Designing a nanobody against the sulfurtransferase TusA

The surface this nanobody covered on TusA, a bacterial sulfurtransferase, was an exposed beta strand, together with part of the surrounding sheet and one side of an adjacent helix. It offered backbone groups for hydrogen bonding and hydrophobic side chains interspersed with charged ones. All structures and binding effects here were computed rather than measured, with each call resting on how favorably a predicted interface was rated.

Target sequence: MQNNPEKNEIMYDDTLDCTGLYCPVPIFETRKKIDDMESGKILKLIADDPASEEDIGAWSKTTGNKLLKIEKDRDRFIFYIRKS

Starting nanobody: QVQLVESGGGMVQPGGSLRLSCAASGFTIRSYLMSWVRRAPGKGPEWVSYIEPLGDDTDYADSVKGRFTISRDNAKNTLYLQMNSLKPEDTALYYCARESLTAKPGSYDIWGQGTQVTVSS

Predicted starting complex, target first:
């Protein structure tokens, strides 16, 4: 059995729902949440601002927090970010 | 059905170059942190490089920095590793891997079969 992603179903340690929020609010909320988390922990961030994909990508690059995965669901993004 | 298939390995002289490819199916590589990992004879796995989702944010092990370049072609759903200035120490079975969504860094949930790179005179 080579690929069984369901065995890794615990994929995040906290969530932040920024749906209905627009730039720059999702970035501010993400920074605040990550700052309260322990190193190595994973945040599931949900956003629907079209700018979020670019904004979160740039934020993760400049802060050193690792963007592990992005899911796209019509007009929503789900980001999985590991605090460095 | 998720799958990674590496190719492009071979024998090359010291100072030579190779480009490895990793074709992904069943998922979109742009959406995941993807890595190259190698296993030299008699050694455990050694992380080589990663590329983050979306952007071109990349990093490399010190032993390959400046010589290896990770990249991807999202239209072909394919990950690459350009290896220049190859040394005998680079001889290994090279795997591409998808980072697992766990708190444990360097955990991978999908691996390819690997492609052999042999650097010798």
């Amino acid at each position: 059995m080579q690929n069984n992603p369901e065995k890794n179903e615990i994929m995040y340690d906290d969530t932040l729902d920024c749906t209905g929020l627009y730039c720059p609010v999702p970035i501010f909320e993400t920074r605040k949440k990550i700052d309260d988390m322990e190193s190595g922990k994973i945040l599931k961030l949900i956003a629907d601002d079209p700018a979020s994909e670019e904004d979160i990508g740039a934020w993760s690059k400049t802060t050193g927090n690792k963007l592990l995965k992005i899911e796209k669901d019509r007009d929503r993004f789900i980001f999985y970010i590991r605090k460095s | 059905q998720v799958q990674l298939v590496e190719s492009g390995g071979g024998m090359v002289q010291p100072g030579g170059s190779l480009r490895l490819s990793c074709a992904a199916s069943g998922f979109t590589i742009r959406s995941y942190l993807m890595s190259w990992v190698r296993r030299a004879p008699g050694k455990g796995p050694e992380w080589v490089s990663y590329i983050e989702p979306l952007g071109d944010d990349t990093d490399y092990a010190d032993s390959v920095k400046g010589r290896f370049t990770i990249s991807r072609d999202n239209a072909k759903n394919t990950l690459y590793l350009q290896m220049n200035s190859l040394k005998p120490e680079d001889t290994a079975l090279y795997y591409c891997a998808r980072e697992s969504l766990t708190a444990k860094p360097g955990s991978y949930d999908i691996w390819g079969q690997g492609t052999q790179v042999t650097v010798s005179s």

Numbering runs sequentially along each chain and follows no antibody scheme. At the start, S31 and L33 in the binder's CDR1 made backbone hydrogen bonds to target I70 and L68. CDR2 lay across that strand and the helix, while CDR3 reached target M11, Y80 and R82. Each mutant was built on the best design so far and compared with it.

1. The Y32W+L101V variant was predicted to engage the target more strongly than the starting design did. Binder Y32 had hydrogen bonded to target K69 and packed against it, and tryptophan kept only the packing. V101 held the leucine's contacts with target L68, K69 and Y80, added I10 and I42, and traded packing on M11 for a backbone hydrogen bond. The shorter side chain may have let CDR3 settle closer, though neither substitution was tested alone. Both were carried forward.

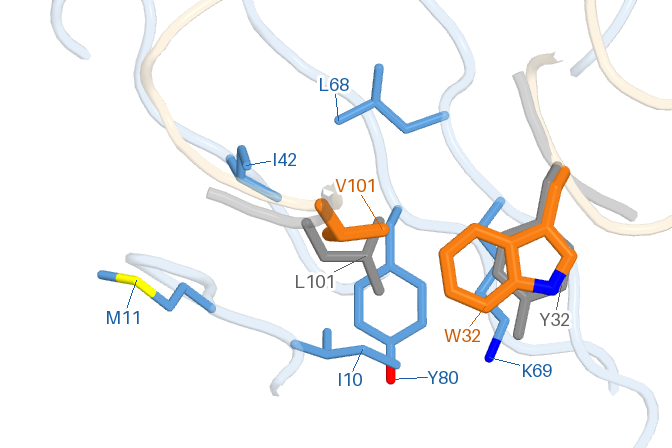
L101V and Y32W with target I10, M11, I42, L68, K69 and Y80, showing old side chains in gray, new ones in orange and target residues in blue. The close-ups each come from a single predicted structure, whose polar contacts are dashed; the text goes by what most predictions agree on, which may be fewer bonds.

2. The computed verdict on D57Y+R98H was reduced binding. Tyrosine lay against target K61 as the aspartate had, and binder position 98 still only grazed target N8. Elsewhere, binder W32 gained target I10, but V101 lost its bond to M11 and its packing on I42 and K69. Either removing an acid near a lysine or disturbing the base of CDR3 could have been responsible, and the pair was dropped.

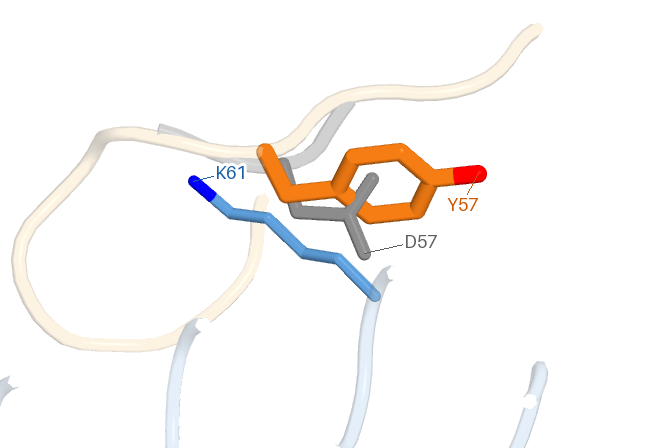
D57Y beside target K61.

3. W32Y+V101I on the binder: predicted binding went down against the best design so far. Tyrosine recovered its hydrogen bond to target K69. Isoleucine kept the backbone bond to target M11 but lost I10 and I42, which suggests that even one extra carbon altered the fit, although the loss of tryptophan may also have counted. W32 and V101 stayed.

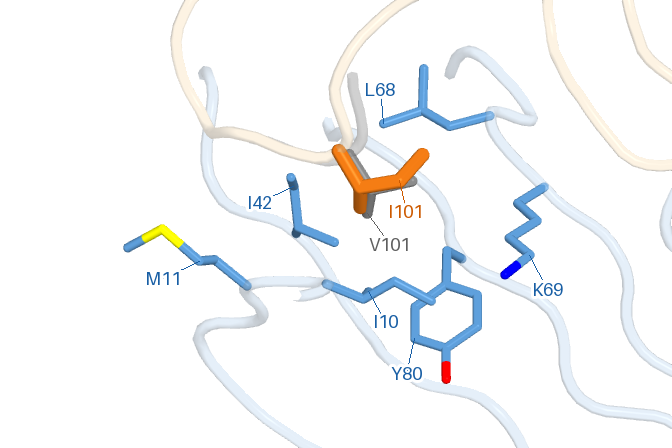
V101I among target I10, M11, I42, L68, K69 and Y80.

4. The D57S+S100R mutant was expected to bind about as strongly as the best design so far. Serine preserved the contact with target K61. Binder S100 had only brushed target L68, and arginine did no more with N4, E9 and R82, so its charge apparently found no firm partner. Neither substitution was kept.

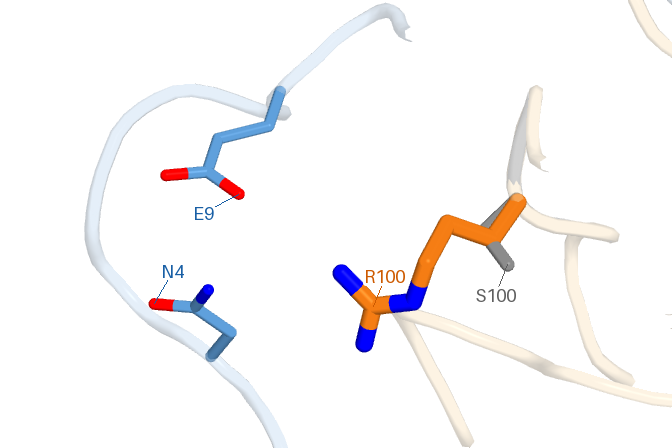
S100R near target N4 and E9.

5. For V101F+P105Q, the predicted verdict was weaker binding. Binder V101 had occupied a largely hydrophobic patch, and P105 had rested on target R82. The mutant could not be placed reliably, so its contacts are unknown. A phenyl ring may have been too bulky, or losing proline may have loosened CDR3. The pair was discarded.

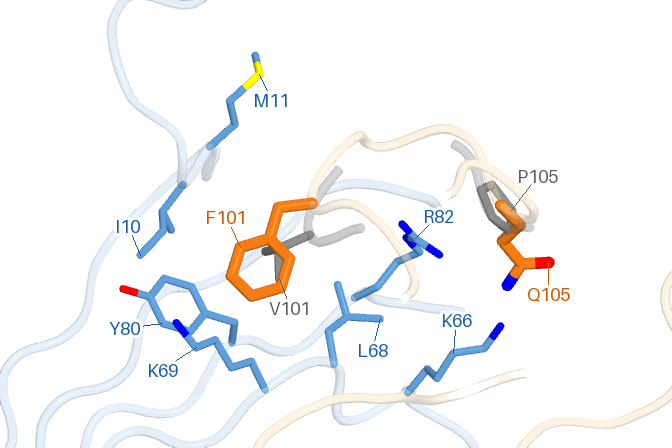
V101F and P105Q with target I10, M11, L68, Y80 and R82.

6. L33Y+D56R: modelled binding fell sharply, and both were rejected. Binder L33 had packed against target K66 and L68 while pairing with the L68 backbone, whereas D56 had hardly reached K61. No dependable pose emerged. Tyrosine could have crowded the strand pairing, and arginine would have brought positive charge toward a lysine-rich surface.

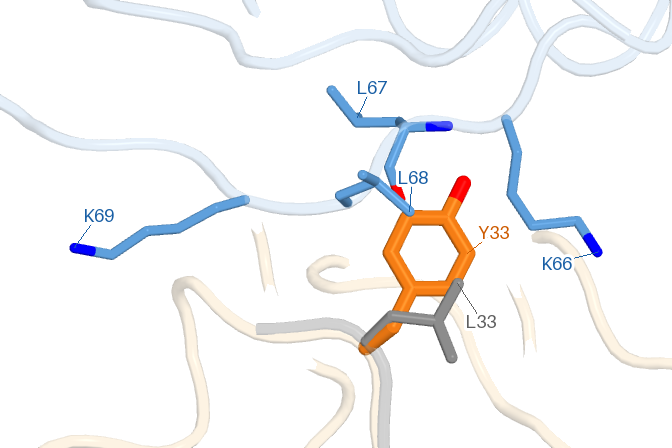
L33Y laid onto the earlier design's pose, beside target K66, L67, L68 and K69.

7. The A103E variant engaged the target about as strongly as the best design so far in the prediction. Alanine had skimmed target G40, I42 and R82. Glutamate packed against D13, G40 and K41 and formed a salt bridge with K41, but its closeness to the negative D13 may have cancelled that benefit. It was not adopted at this step.

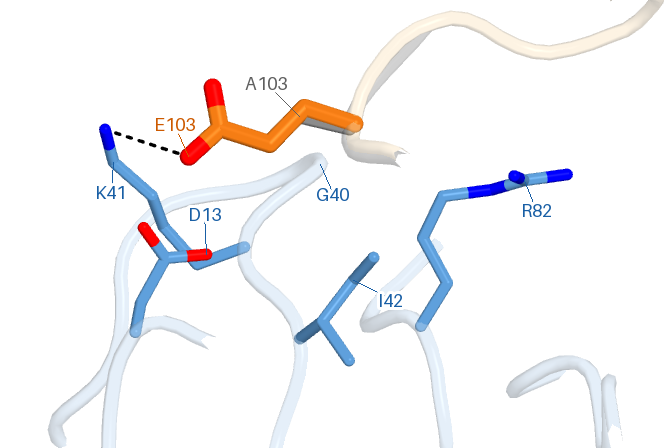
A103E with target D13, G40, K41, I42 and R82.

8. The computed call on L54V was essentially unchanged binding. Valine covered target E53 and I70 as leucine had, so the longer side chain seemed unnecessary. Binder R98 also picked up a hydrogen bond to target N8, without evident benefit. The design stayed as it was.

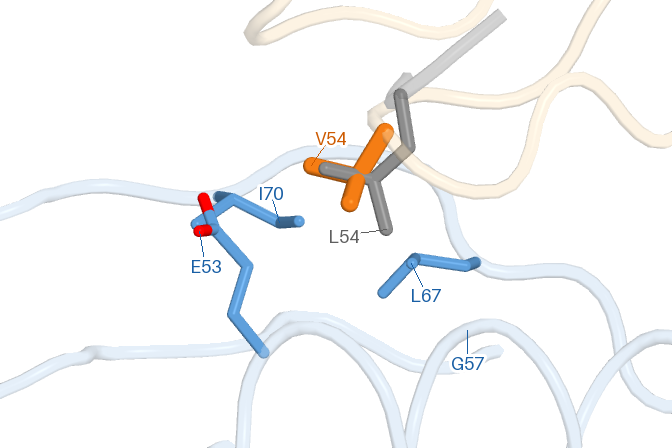
L54V with target E53, G57, L67 and I70.

9. S31N on the binder: predicted binding stayed about level. Both residues hydrogen bonded to target I70 through the backbone, an interaction that an exchange of small polar side chains would be unlikely to disturb. The mutant was set aside.

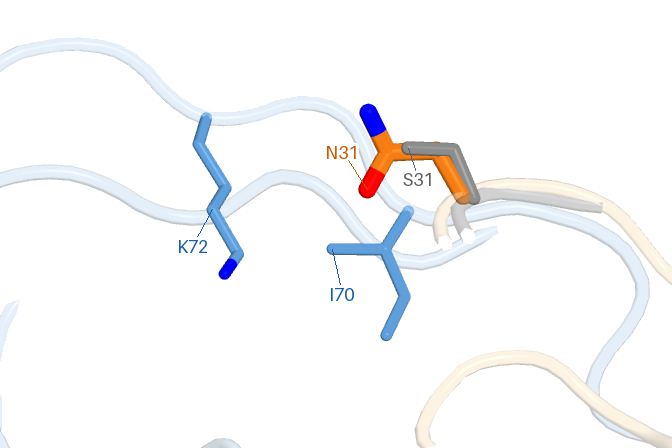
S31N beside target I70 and K72.

10. The S31P+L54Q+V101A+D109E mutant was predicted to hold the target less strongly than the best design so far. Its placement was too uncertain to read contacts from. Proline lacks an amide hydrogen and might have upset the backbone pairing with target I70, glutamine put a polar group where leucine had packed, and alanine would have filled less of the patch around target L68 and Y80. Binder D109 had been only marginally near target N3 and N8. No single cause could be assigned, and nothing was kept.

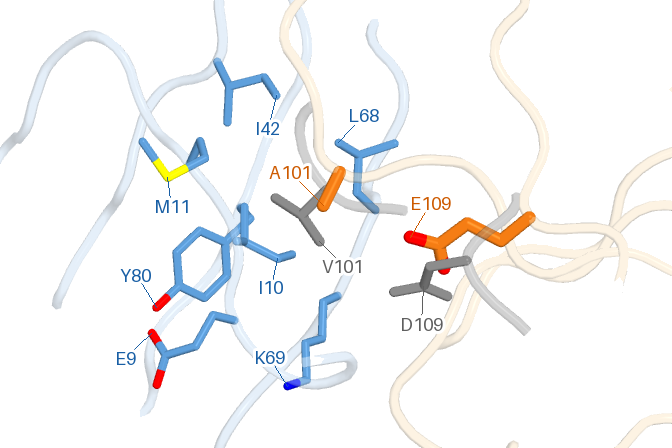
V101A and D109E with target E9, I10, M11, I42, L68, K69 and Y80.

11. The verdict on W32D+L54Q+D56W+V101I was greatly reduced predicted binding, again without a trustworthy pose. Aspartate removed the aromatic ring that had lain on target K69, and tryptophan added bulk at the fringe near target K61. L54Q and V101I both altered packing residues and had each appeared in a weaker mutant, but never alone, so the blame remained unresolved. All were dropped.

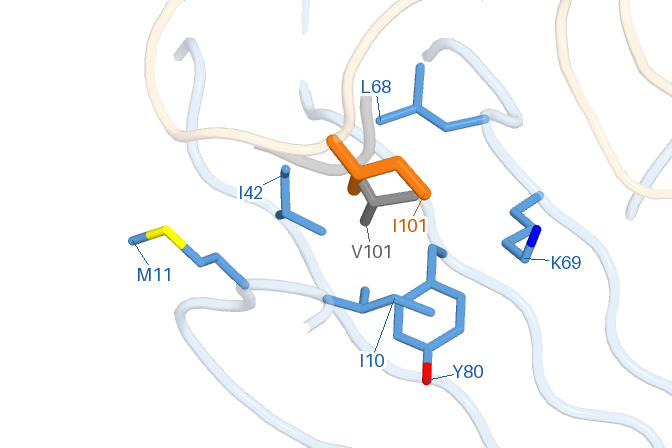
V101I with target I10, M11, I42, L68, K69 and Y80.

12. I110Q: computed binding was roughly flat. Isoleucine had made glancing contact with target N3 and N8, and glutamine hydrogen bonded to N8. Binder E52 also gained contacts with target K66 and L67, and D56 a backbone hydrogen bond to K61. Exposed hydrogen bonds compete with water, which may be why these added so little. I110 was retained.

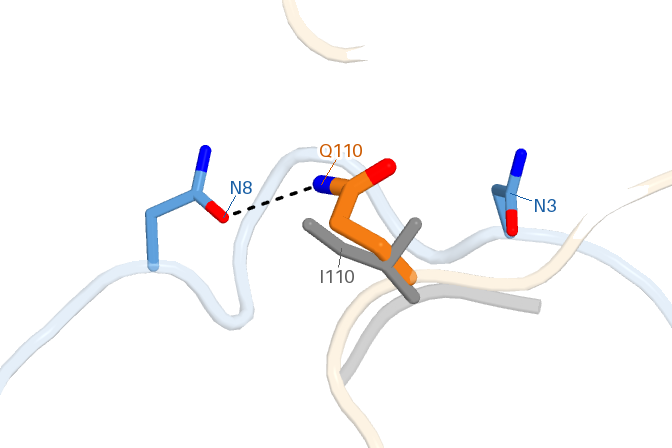
I110Q near target N3 and N8.

13. The L33M+L54I variant was modelled as binding about as well as the best design so far. Methionine reproduced the packing on target K66 and L68 and the backbone bond to L68. Isoleucine added target L67 to E53 and I70, and binder V2 came against target P5. Both substituted positions seemed to tolerate hydrophobic residues of similar size, but the pair was not taken up.

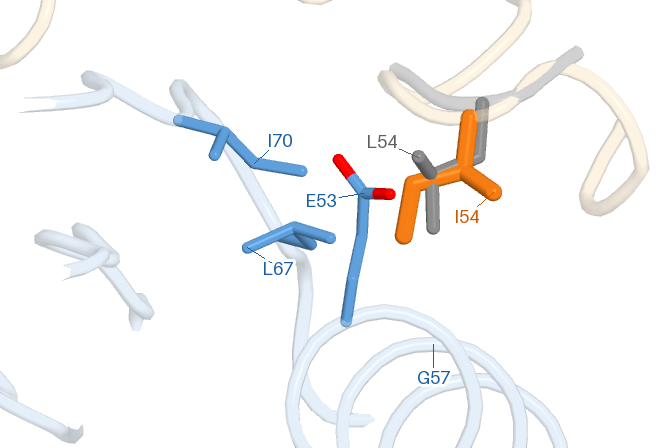
L54I with target E53, G57, L67 and I70.

14. The predicted verdict on R98H was a large loss of binding. Arginine had scarcely contacted target N8 and the mutant had no reliable pose, so the contacts do not explain this. An arginine at the base of CDR3 often supports the loop's shape, and it may have done so here. That made R98H a plausible cause of the loss in mutant 2, although the drop there was smaller. R98 stayed.

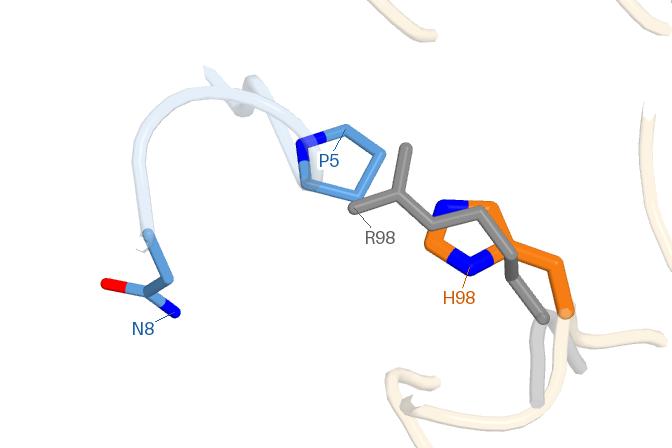
R98H near target P5 and N8.

15. S31N+L54V+S100A+A103E: predicted binding went up, and this became the best design so far. N31 kept the backbone bond to target I70, V54 still covered E53 and I70, and A100, like the serine, only brushed L68. E103 packed on target M11, G40 and K41 and formed a salt bridge with K41, still close to D13. Binder E52 gained packing on target K66. S31N, L54V and A103E had each been neutral alone, so either small effects added up or S100A, never tested separately, contributed.

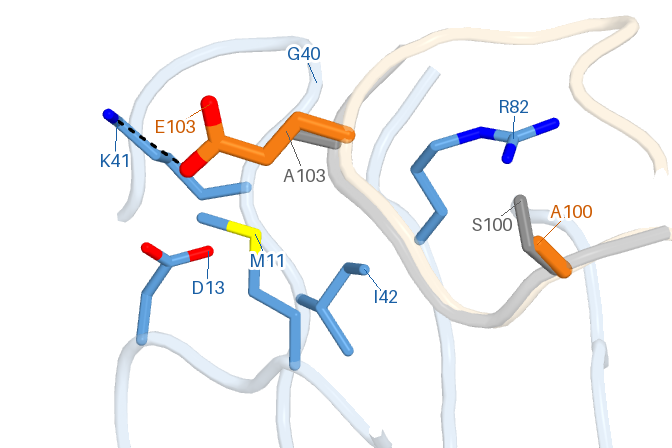
A103E and S100A with target M11, D13, G40, K41, I42 and R82.

16. The N31K+T102S+E103M+P105Y mutant was predicted to engage the target far less strongly than the best design so far. K31 and S102 preserved the backbone bonds to target I70 and R82, and Y105 kept R82 while adding packing and a hydrogen bond at G40. Methionine gave up the salt bridge to target K41 and touched only D13. Contacts also shifted around target K66, which lost its hydrogen bond to binder Y50 and its packing with E52 but gained L33 and a salt bridge to E99. The lost K41 pairing and the added positive charge were plausible causes, though neither was isolated. The set was rejected.

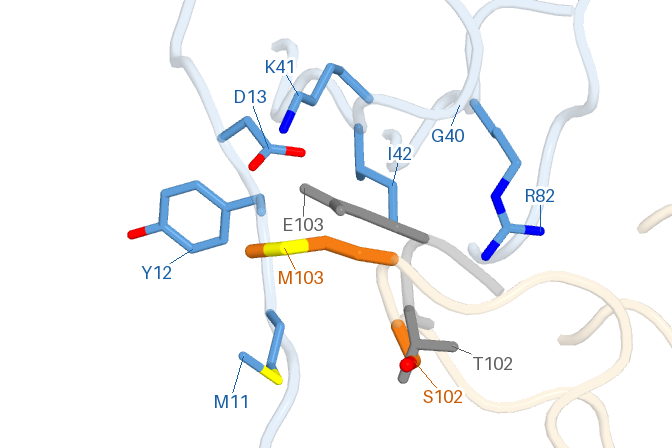
E103M and T102S with target M11, D13, G40, K41, I42 and R82.

17. The computed verdict on E52A was improved binding, and it was carried forward. Glutamate had hydrogen bonded to target S60 and packed on K66 and L67, whereas alanine only grazed L67. In exchange, binder V54 reached target G57 and binder D57 formed a salt bridge with target K66. Removing a partly enclosed charge may have saved a desolvation cost and let CDR2 settle. The gain came even though binder P53 lost target L68, and V101 lost I42 and its bond to M11.

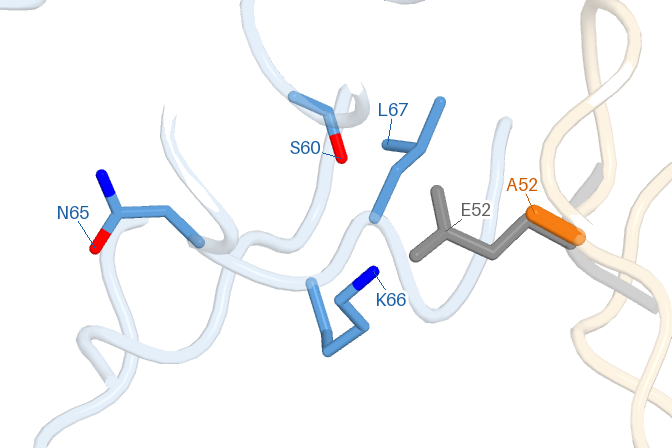
E52A with target S60, N65, K66 and L67.

18. T102D+E103L: predicted binding went down. Aspartate kept the backbone bond to target R82, while leucine exchanged the G40 and K41 contacts, including the salt bridge, for packing on I42. Binder V101 regained target M11 and I42, which did not make up the difference. As in mutant 16, losing the K41 pairing was a reasonable explanation, but T102D could also have hurt. Neither was kept.

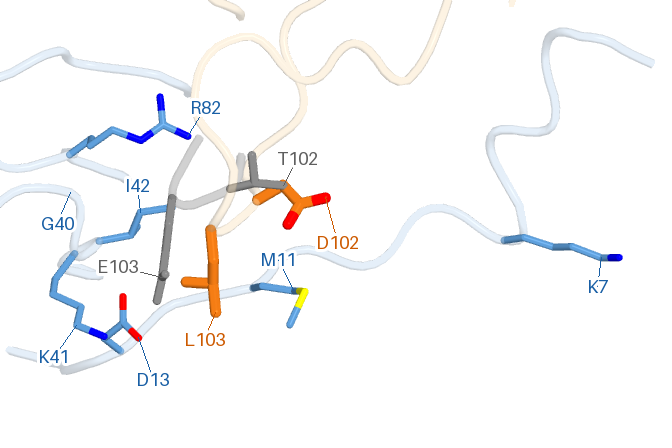
E103L and T102D with target M11, D13, G40, K41, I42 and R82.

The best design overall was mutant 17, carrying S31N+Y32W+E52A+L54V+S100A+L101V+A103E. Its predicted binding was far better than that of the start, and its interface was modelled with moderate confidence.

Final nanobody: QVQLVESGGGMVQPGGSLRLSCAASGFTIRNWLMSWVRRAPGKGPEWVSYIAPVGDDTDYADSVKGRFTISRDNAKNTLYLQMNSLKPEDTALYYCAREAVTEKPGSYDIWGQGTQVTVSS

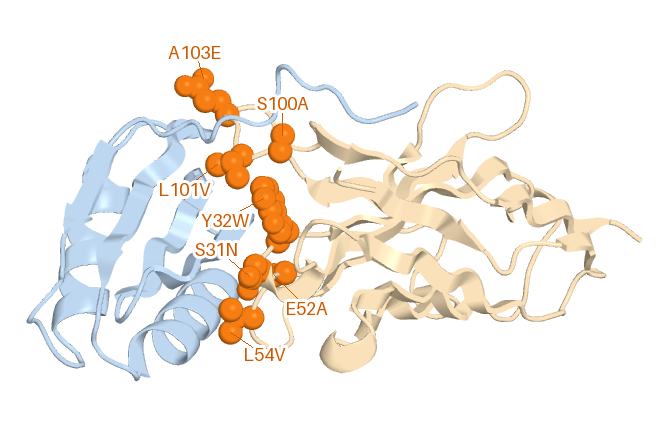
The final complex, with the target in pale blue, the binder in pale orange and side chains that differ from the start as orange spheres.

On this face of TusA, the predictions favored a binder that paired its backbone at positions 31 and 33 with target I70 and L68 and surrounded that pairing with hydrophobic side chains. Binder W32 lay on target K69, P53 and V54 covered L67, and V101 sat among I10, L68, K69 and Y80. Position 31 accepted serine or asparagine, 33 leucine or methionine, and 54 leucine, valine or isoleucine. Every mutant that replaced V101 fared worse, although each carried other substitutions. The clearest single preference at the interface was for a small alanine over glutamate at 52.

Around that core, the favored design matched charges, pairing binder R30 with target E53, D57 with K66, E99 with R82 and E103 with K41. Binder Y50 also held target K66, and T102 and P105 held R82. The predictions argued against histidine in place of binder R98 and, less certainly because the substitutions came in groups, against aromatic bulk at 33 or 101, aspartate at 32, glutamine at 54, replacing P105, and trading E103 for a large hydrophobic residue. Extra hydrogen bonds at the rim did not by themselves improve predicted binding.